Reshaping a minibinder against fumarate hydratase

The target was fumarate hydratase, the citric acid cycle enzyme that converts fumarate to malate. The site was a mostly helical surface, with nonpolar side chains at its centre and polar and charged groups around its edges. All the structures described here were models, and whether a mutation helped, hurt or made no difference to binding was likewise decided by computation, without measurement.

The target sequence was: MALLRGNLLRAAPRSALRPLSTRTETDSFGPLEVPSESYYGAQTARSLMNFPIGDESARMPLPIVWAFGVLKKCAAVYNKAQGKLAPEVADAIAAAAGEVASGDLDGHFPLVIYQTGSGTQTNMNVNEVVANRAIELLGGVVGSKDPVHPNDHCNMGQSSNDSFPTAMHIAAASELSGRLLPALAHLRSALEAKAVEFDHVIKIGRTHCMDLCGNQIFNPTSM

The starting binder, 65 residues long, was: DDKDDQRELYADVILTMFARSRERSRREDDDDDDDGDDDDDEEKREERAYERFEFYLFLYEELLK

A model of the two together, with the target as the first chain:
Amino acid sequence: MALLRGNLLRAAPRSALRPLSTRTETDSFGPLEVPSESYYGAQTARSLMNFPIGDESARMPLPIVWAFGVLKKCAAVYNKAQGKLAPEVADAIAAAAGEVASGDLDGHFPLVIYQTGSGTQTNMNVNEVVANRAIELLGGVVGSKDPVHPNDHCNMGQSSNDSFPTAMHIAAASELSGRLLPALAHLRSALEAKAVEFDHVIKIGRTHCMDLCGNQIFNPTSM
Amino acid sequence: DDKDDQRELYADVILTMFARSRERSRREDDDDDDDGDDDDDEEKREERAYERFEFYLFLYEELLK
């Protein structure tokens, strides 16, 4: 038996640097190795290879990921109601999409904002994550596209030309209503309070000066 | 109040996205020379429009939860 201890001297570093396990997924361009722990599939992995530019800050904004989660959940519920999806498939898709919307799966969206096209790669990324998580919830083999297919089921009745702009507008509306509008309302209230303060000062200053001022009336109750 | 603002913003999104989706589908129908009966094509267009409306209504309701 060969007892080359060179491998033993490297065993601790190899143990500390666990090999990334992979699974094989297939798309229209053939098979591709995808990290086993990832819910994204071959299309997303191939897009990553084509766009290795950017860092963590360049990744798709999380509000858009949330909006896609909501959109894919609604699509599953709608397609179930129309009889186009088997109930157990639709329910698994809706649950997986709900996990996307909750932020539980944020780590599975590695694509960057510098992508080409109309957001097709992002829509495919979402479809793959939702499909693979739904497969797992149903006890299937992640990456098998059975019983849940990212295009045939998760993207049923949808086009990325509609899904991506819809997700962007939903995300924008959420950020507007939750962050920007309250901040502007607070700023407006602060400016209105200053306007009342200044009007009081101006009124005092022009109480006995007829030739310098017209009447200016602030409505202090507008606050 | 914040809920009213959110309802208005999401309603605007839904109406805009429905109108945009309907316009894209209409362009696709115009670009494809119809190869069927006009009555069949009109019925299919109405069905697709109704399905888009129902979908966007579901989306609006989910966003408000």

The binder met the target mainly through two helices. Its first helix ran along the target from Asn161 to Ser177, while its third lay against the target helix bearing Val70, Cys74 and Tyr78.

The first variant, Phe58Met, came out ahead of the starting design in the prediction. In the binder's third helix, Phe58 had only grazed the target's Cys74, whereas methionine settled against the target's Val77 and Tyr78. A flexible nonpolar chain probably reached this patch more easily than the phenyl ring had. The binder's Glu62 also gained contact with the target's Val70, and this variant became the current lead.

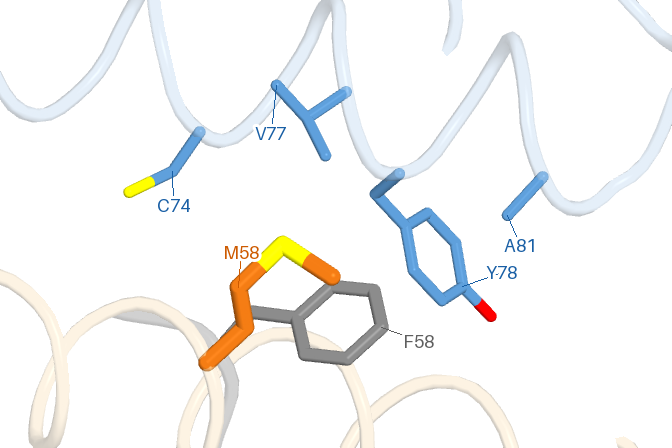
Phe58Met is shown beside the target's Cys74, Val77, Tyr78 and Ala81, with the old side chain gray, the new one orange and target residues blue. These views use one predicted model apiece and draw its polar contacts as dashes; the description keeps to bonds found in a majority of the models.

Arg45Ala left predicted binding about where it was. Neither side chain at this position in the binder's second helix kept a steady hold on the target, so there was apparently little to lose. The current lead kept its arginine.

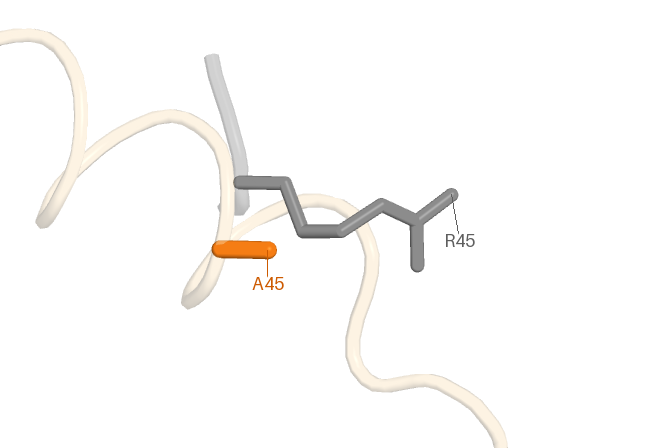
Arg45Ala is shown with no target residue near enough to draw.

Met58Tyr was predicted to weaken binding. Tyrosine lay against the same target residues as methionine, Val77 and Tyr78, and the binder even added a hydrogen bond from Glu54 to the target's Gln82. These contacts did not explain the setback, and methionine stayed.

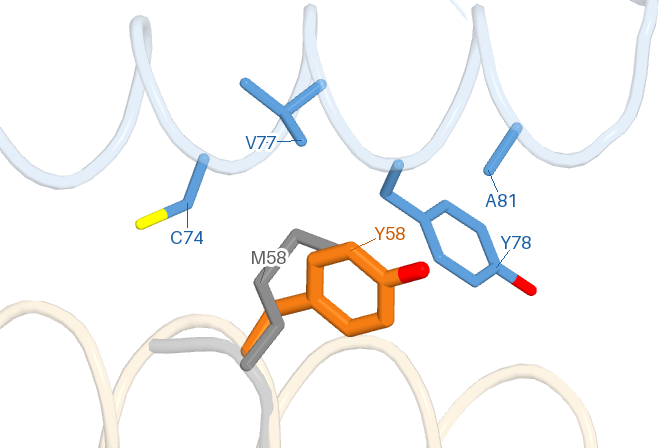
Met58Tyr is shown with the target's Cys74, Val77, Tyr78 and Ala81.

Tyr10Phe + Ser21Ala + Met58Tyr came out ahead in the prediction. In the binder's first helix, Phe10 covered the target's Ala173 and Ser174 just as tyrosine had, while Ala21 gave up serine's hydrogen bond to the target's Asp162 and hardly reached it. Tyr58 now touched the target's Cys74 as well as Val77 and Tyr78. The loop before the binder's third helix changed its contacts too: Ala49 met the target's Tyr78 and formed a backbone hydrogen bond with Gly157, while Glu51 lost its backbone bond to Tyr78.

Since Tyr58 alone had fallen behind, the gain presumably depended on one or both of its companions, but neither was tested separately. All three mutations passed into the current lead.

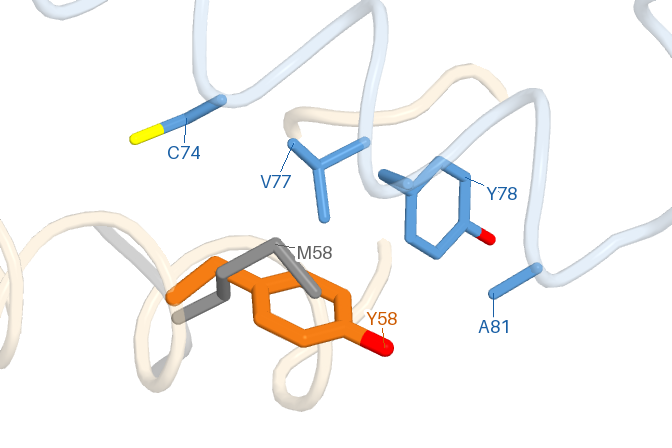
Met58Tyr, one of this variant's mutations, is shown with the target's Cys74, Val77, Tyr78 and Ala81.

With Ala49Asp, the prediction was essentially level with the current lead. Aspartate lost alanine's contacts with the target's Tyr78 and Gly157, and the neighbouring Tyr50 lost some of its packing. Meanwhile the binder's Glu51 regained its backbone bond to Tyr78 and formed a salt bridge with the target's Lys84. The loop seemed to have traded one set of contacts for another of similar worth, and alanine was retained.

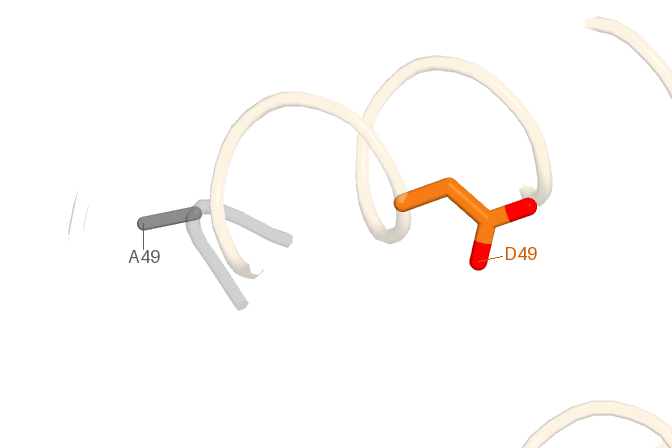
Ala49Asp is shown with the old binder laid onto the new pose and no target residue within drawing range.

Asp34Gly fell far behind in the prediction. Neither residue at this binder loop position made lasting contact with the target, and the loss of packing between the binder's Tyr50 and the target's Thr166 hardly accounted for so large a drop. Glycine allows a backbone more freedom and may have unsettled the loop, though that was only a guess. The mutation was dropped.

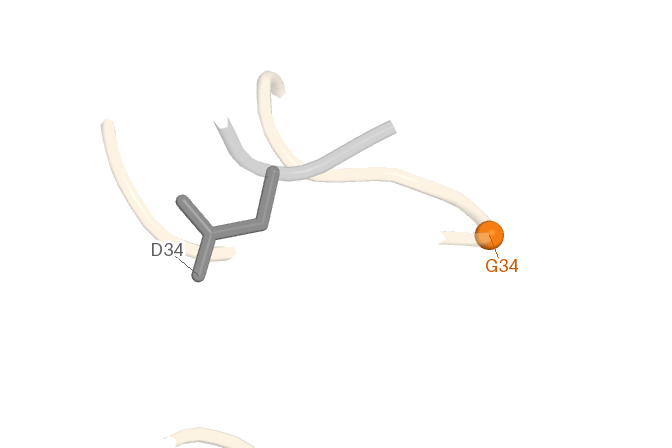
Asp34Gly is shown with the old binder overlaid on the new pose and no target residue close by.

Arg20Ala + Arg24Gln + Leu59Glu was predicted to weaken binding severely, and the binder could no longer be placed reliably on the target. Both arginines, in the first helix, had formed salt bridges with the target's Asp162 and had contacted Asn161. Leu59, in the third helix, had nestled against the target's Leu71, Cys74 and Ile170. The variant thus removed positive charges beside an acid and put a carboxylate into a nonpolar patch. Either could have been costly, but the blame could not be divided, and none of these mutations was kept.

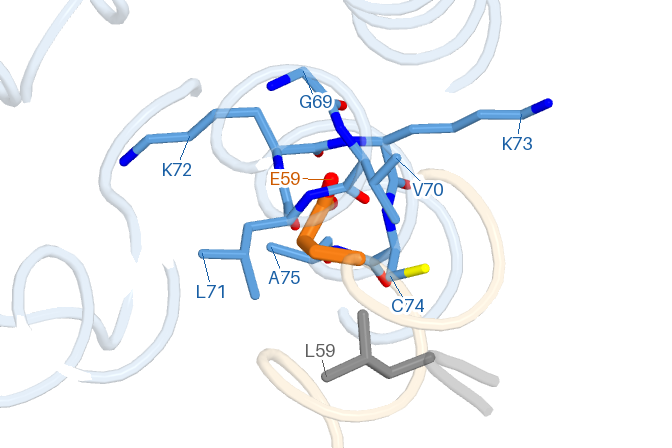
Leu59Glu is shown near the target's Val70, Leu71, Lys73 and Cys74, with the variant laid onto the earlier design's pose.

Phe55Leu came out far behind in the prediction, with no dependable model of the complex. In the binder's third helix, Phe55 had rested on the target's Cys74, Ala75 and Tyr78. Leucine is also nonpolar, so the result suggested that the size and flat face of the ring mattered here. Phenylalanine stayed.

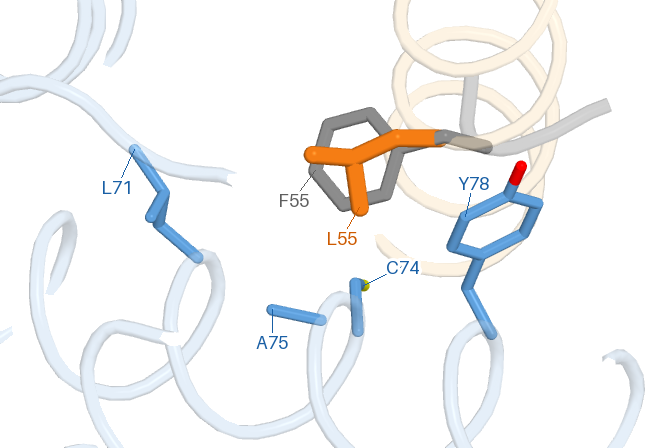
Phe55Leu is shown with the target's Leu71, Cys74, Ala75 and Tyr78.

For Glu51Gln, the prediction was weaker binding. Glu51 had no steady target contact in the current lead. Gln51 made a backbone hydrogen bond to the target's Tyr78, but the binder's Ala49 let go of Tyr78 and Gly157, and its Tyr50 left the target's Leu71. This resembled the harmless exchange seen with Ala49Asp, without the added salt bridge to Lys84, so the missing charge may have mattered. Glutamate was retained.

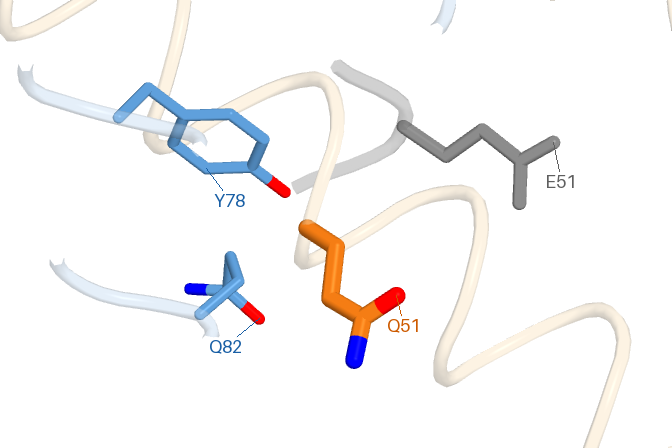
Glu51Gln is shown with the target's Tyr78 and Gln82, the old binder laid onto the new pose.

Leu59Val was predicted to strengthen binding. Valine kept leucine's contacts with the target's Leu71 and Cys74 but no longer reached Ile170, and the binder's Gln6 gained a hydrogen bond to the target's Ser177. The shorter side chain, still nonpolar, may have let the binder seat more comfortably. This variant became the current lead.

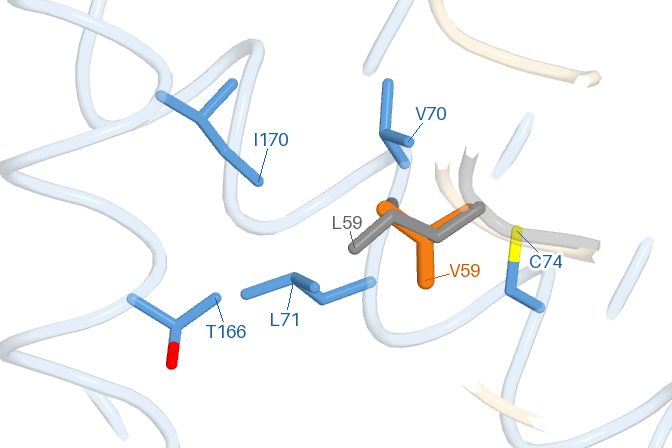
Leu59Val is shown among the target's Val70, Leu71, Cys74, Thr166 and Ile170.

Glu23Ala + Ala49Val + Phe55Leu dropped far behind in the prediction, leaving the binder's position uncertain. Its Glu23 had made no steady target contact, Ala49 had lain against the target's Tyr78 and Gly157, and Phe55 had covered Cys74, Ala75 and Tyr78. The earlier result made the lost ring the likeliest cause, although this variant could not separate the three mutations. It was set aside.

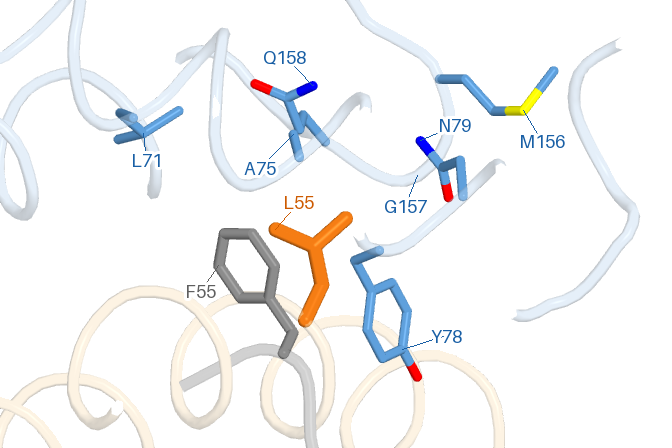
Phe55Leu, one of this variant's mutations, is shown near the target's Leu71, Ala75, Tyr78 and Gly157.

Phe55Leu alone, now on the lead containing Val59, was again predicted to weaken binding drastically. Once more, no trustworthy placement emerged without the ring against the target's Cys74, Ala75 and Tyr78. This mutation was therefore enough by itself to produce such a loss, and the current lead stood.

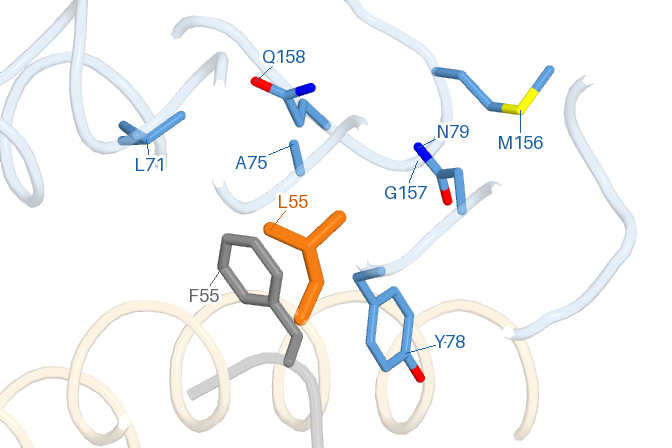
Phe55Leu is shown with the target's Leu71, Ala75, Tyr78 and Asn79 and the stretch from Met156 to Gln158.

Glu51Gln, repeated on this lead, came out far behind in the prediction. Where glutamate had made no steady contact, glutamine again formed a backbone bond to the target's Tyr78. The binder's loop, however, lost the salt bridge from Glu46 to the target's Lys84, along with the packing of Arg48 on Gly157 and of Ala49 on Tyr78. Glutamate may have helped to shape this loop indirectly, and it was kept.

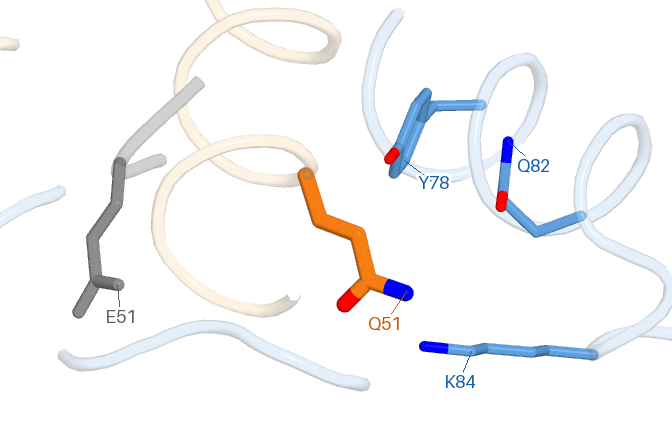
Glu51Gln is shown beside the target's Tyr78, Gln82 and Lys84, with the old binder overlaid on the new pose.

Asp1Met was predicted to weaken binding. At the binder's amino terminus, aspartate had no steady partner, while methionine reached the target's Ser177 and Leu181. Yet the binder's Glu46, Arg48 and Ala49 lost the same contacts as in the preceding variant. Those losses may have outweighed the new packing, though how the terminus influenced that loop was unclear. Aspartate stayed.

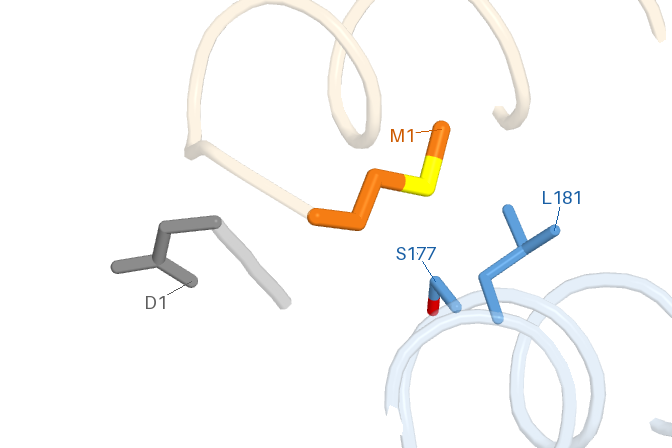
Asp1Met is shown with the target's Ser177 and Leu181, the old binder laid onto the new pose.

Asp1Met + Glu43Arg + Glu51Gln finished far behind in the prediction. Met1 again reached the target's Ser177 and Leu181, Gln51 bonded through its backbone to Tyr78, and position 43 in the binder's second helix stayed clear of the target with either side chain. The binder's Arg52 gained a salt bridge to the target's Asp162, but the same loop contacts disappeared. Two of these mutations had already hurt individually, so little could be learned about Arg43. None was carried forward.

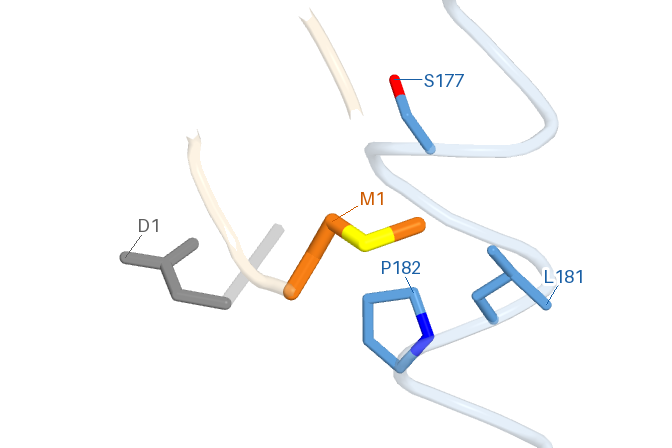
Asp1Met, one of this variant's mutations, is shown with the target's Ser177, Leu181 and Pro182, the old binder overlaid on the new pose.

Met17Gln was predicted to weaken binding sharply. In the binder's first helix, methionine had lain across the target's Pro165, Thr166 and His169. Glutamine formed hydrogen bonds with Thr166 and His169 but lost Pro165, and the whole binder shifted. Its Arg20 came away from the target's Asn161 and Pro165, and its Glu46 from Lys84. A polar amide has to shed water to enter an interface, and here its new bonds apparently could not make up for the lost nonpolar fit. Methionine was retained.

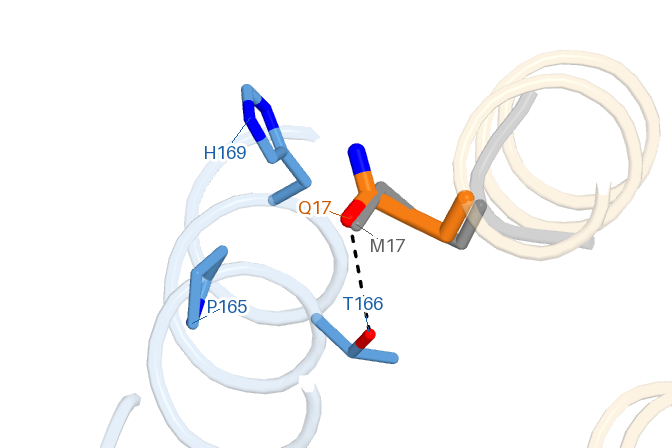
Met17Gln is shown with the target's Pro165, Thr166 and His169.

The best design overall was the lead produced by Leu59Val, which differed from the start by Tyr10Phe + Ser21Ala + Phe58Tyr + Leu59Val. It came out far ahead of the starting design in the prediction, with a confidently modelled interface.

Its sequence was: DDKDDQRELFADVILTMFARARERSRREDDDDDDDGDDDDDEEKREERAYERFEFYLYVYEELLK

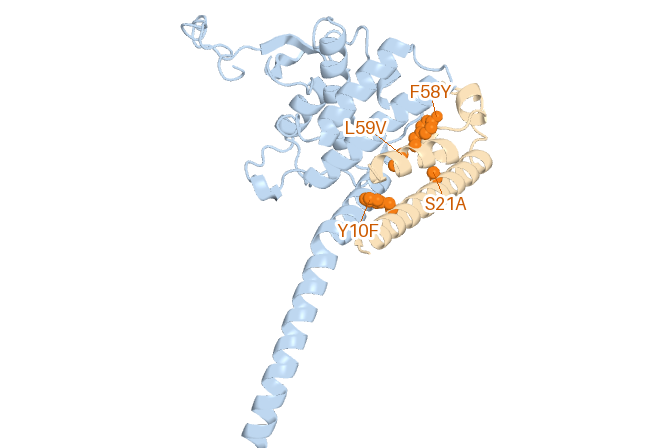
The whole final complex is shown with the target pale blue, the binder pale orange and the side chains that differ from the start as orange spheres.

The predictions favored a binder with a well-fitted nonpolar core. The clearest needs were an aromatic ring at binder position 55, against the target's Cys74, Ala75 and Tyr78, and a nonpolar chain such as methionine at 17, across Pro165, Thr166 and His169. At 59, compact valine suited the target's Leu71 and Cys74 better than leucine. Position 58 was best used to cover the target's Val77 and Tyr78, with methionine or with tyrosine accompanied by Phe10 and Ala21. The binder's Val13 and Leu63 completed the core around the target's Ile170, though neither was varied.

Around that core, the favored design placed Arg20 and Arg24 by the target's Asn161 and Asp162, Glu46 by Lys84, and Glu62 by Lys73, although none was tested alone. It also kept the binder's Asp1, Asp34 and Glu51, whose replacement hurt despite their lack of steady target contact. The predictions argued against leucine at 55, glutamine at 17 or 51, glycine at 34, and removing both arginines while putting a charge at 59. They also argued against judging a mutation by its new contacts alone, since what it cost elsewhere could matter more.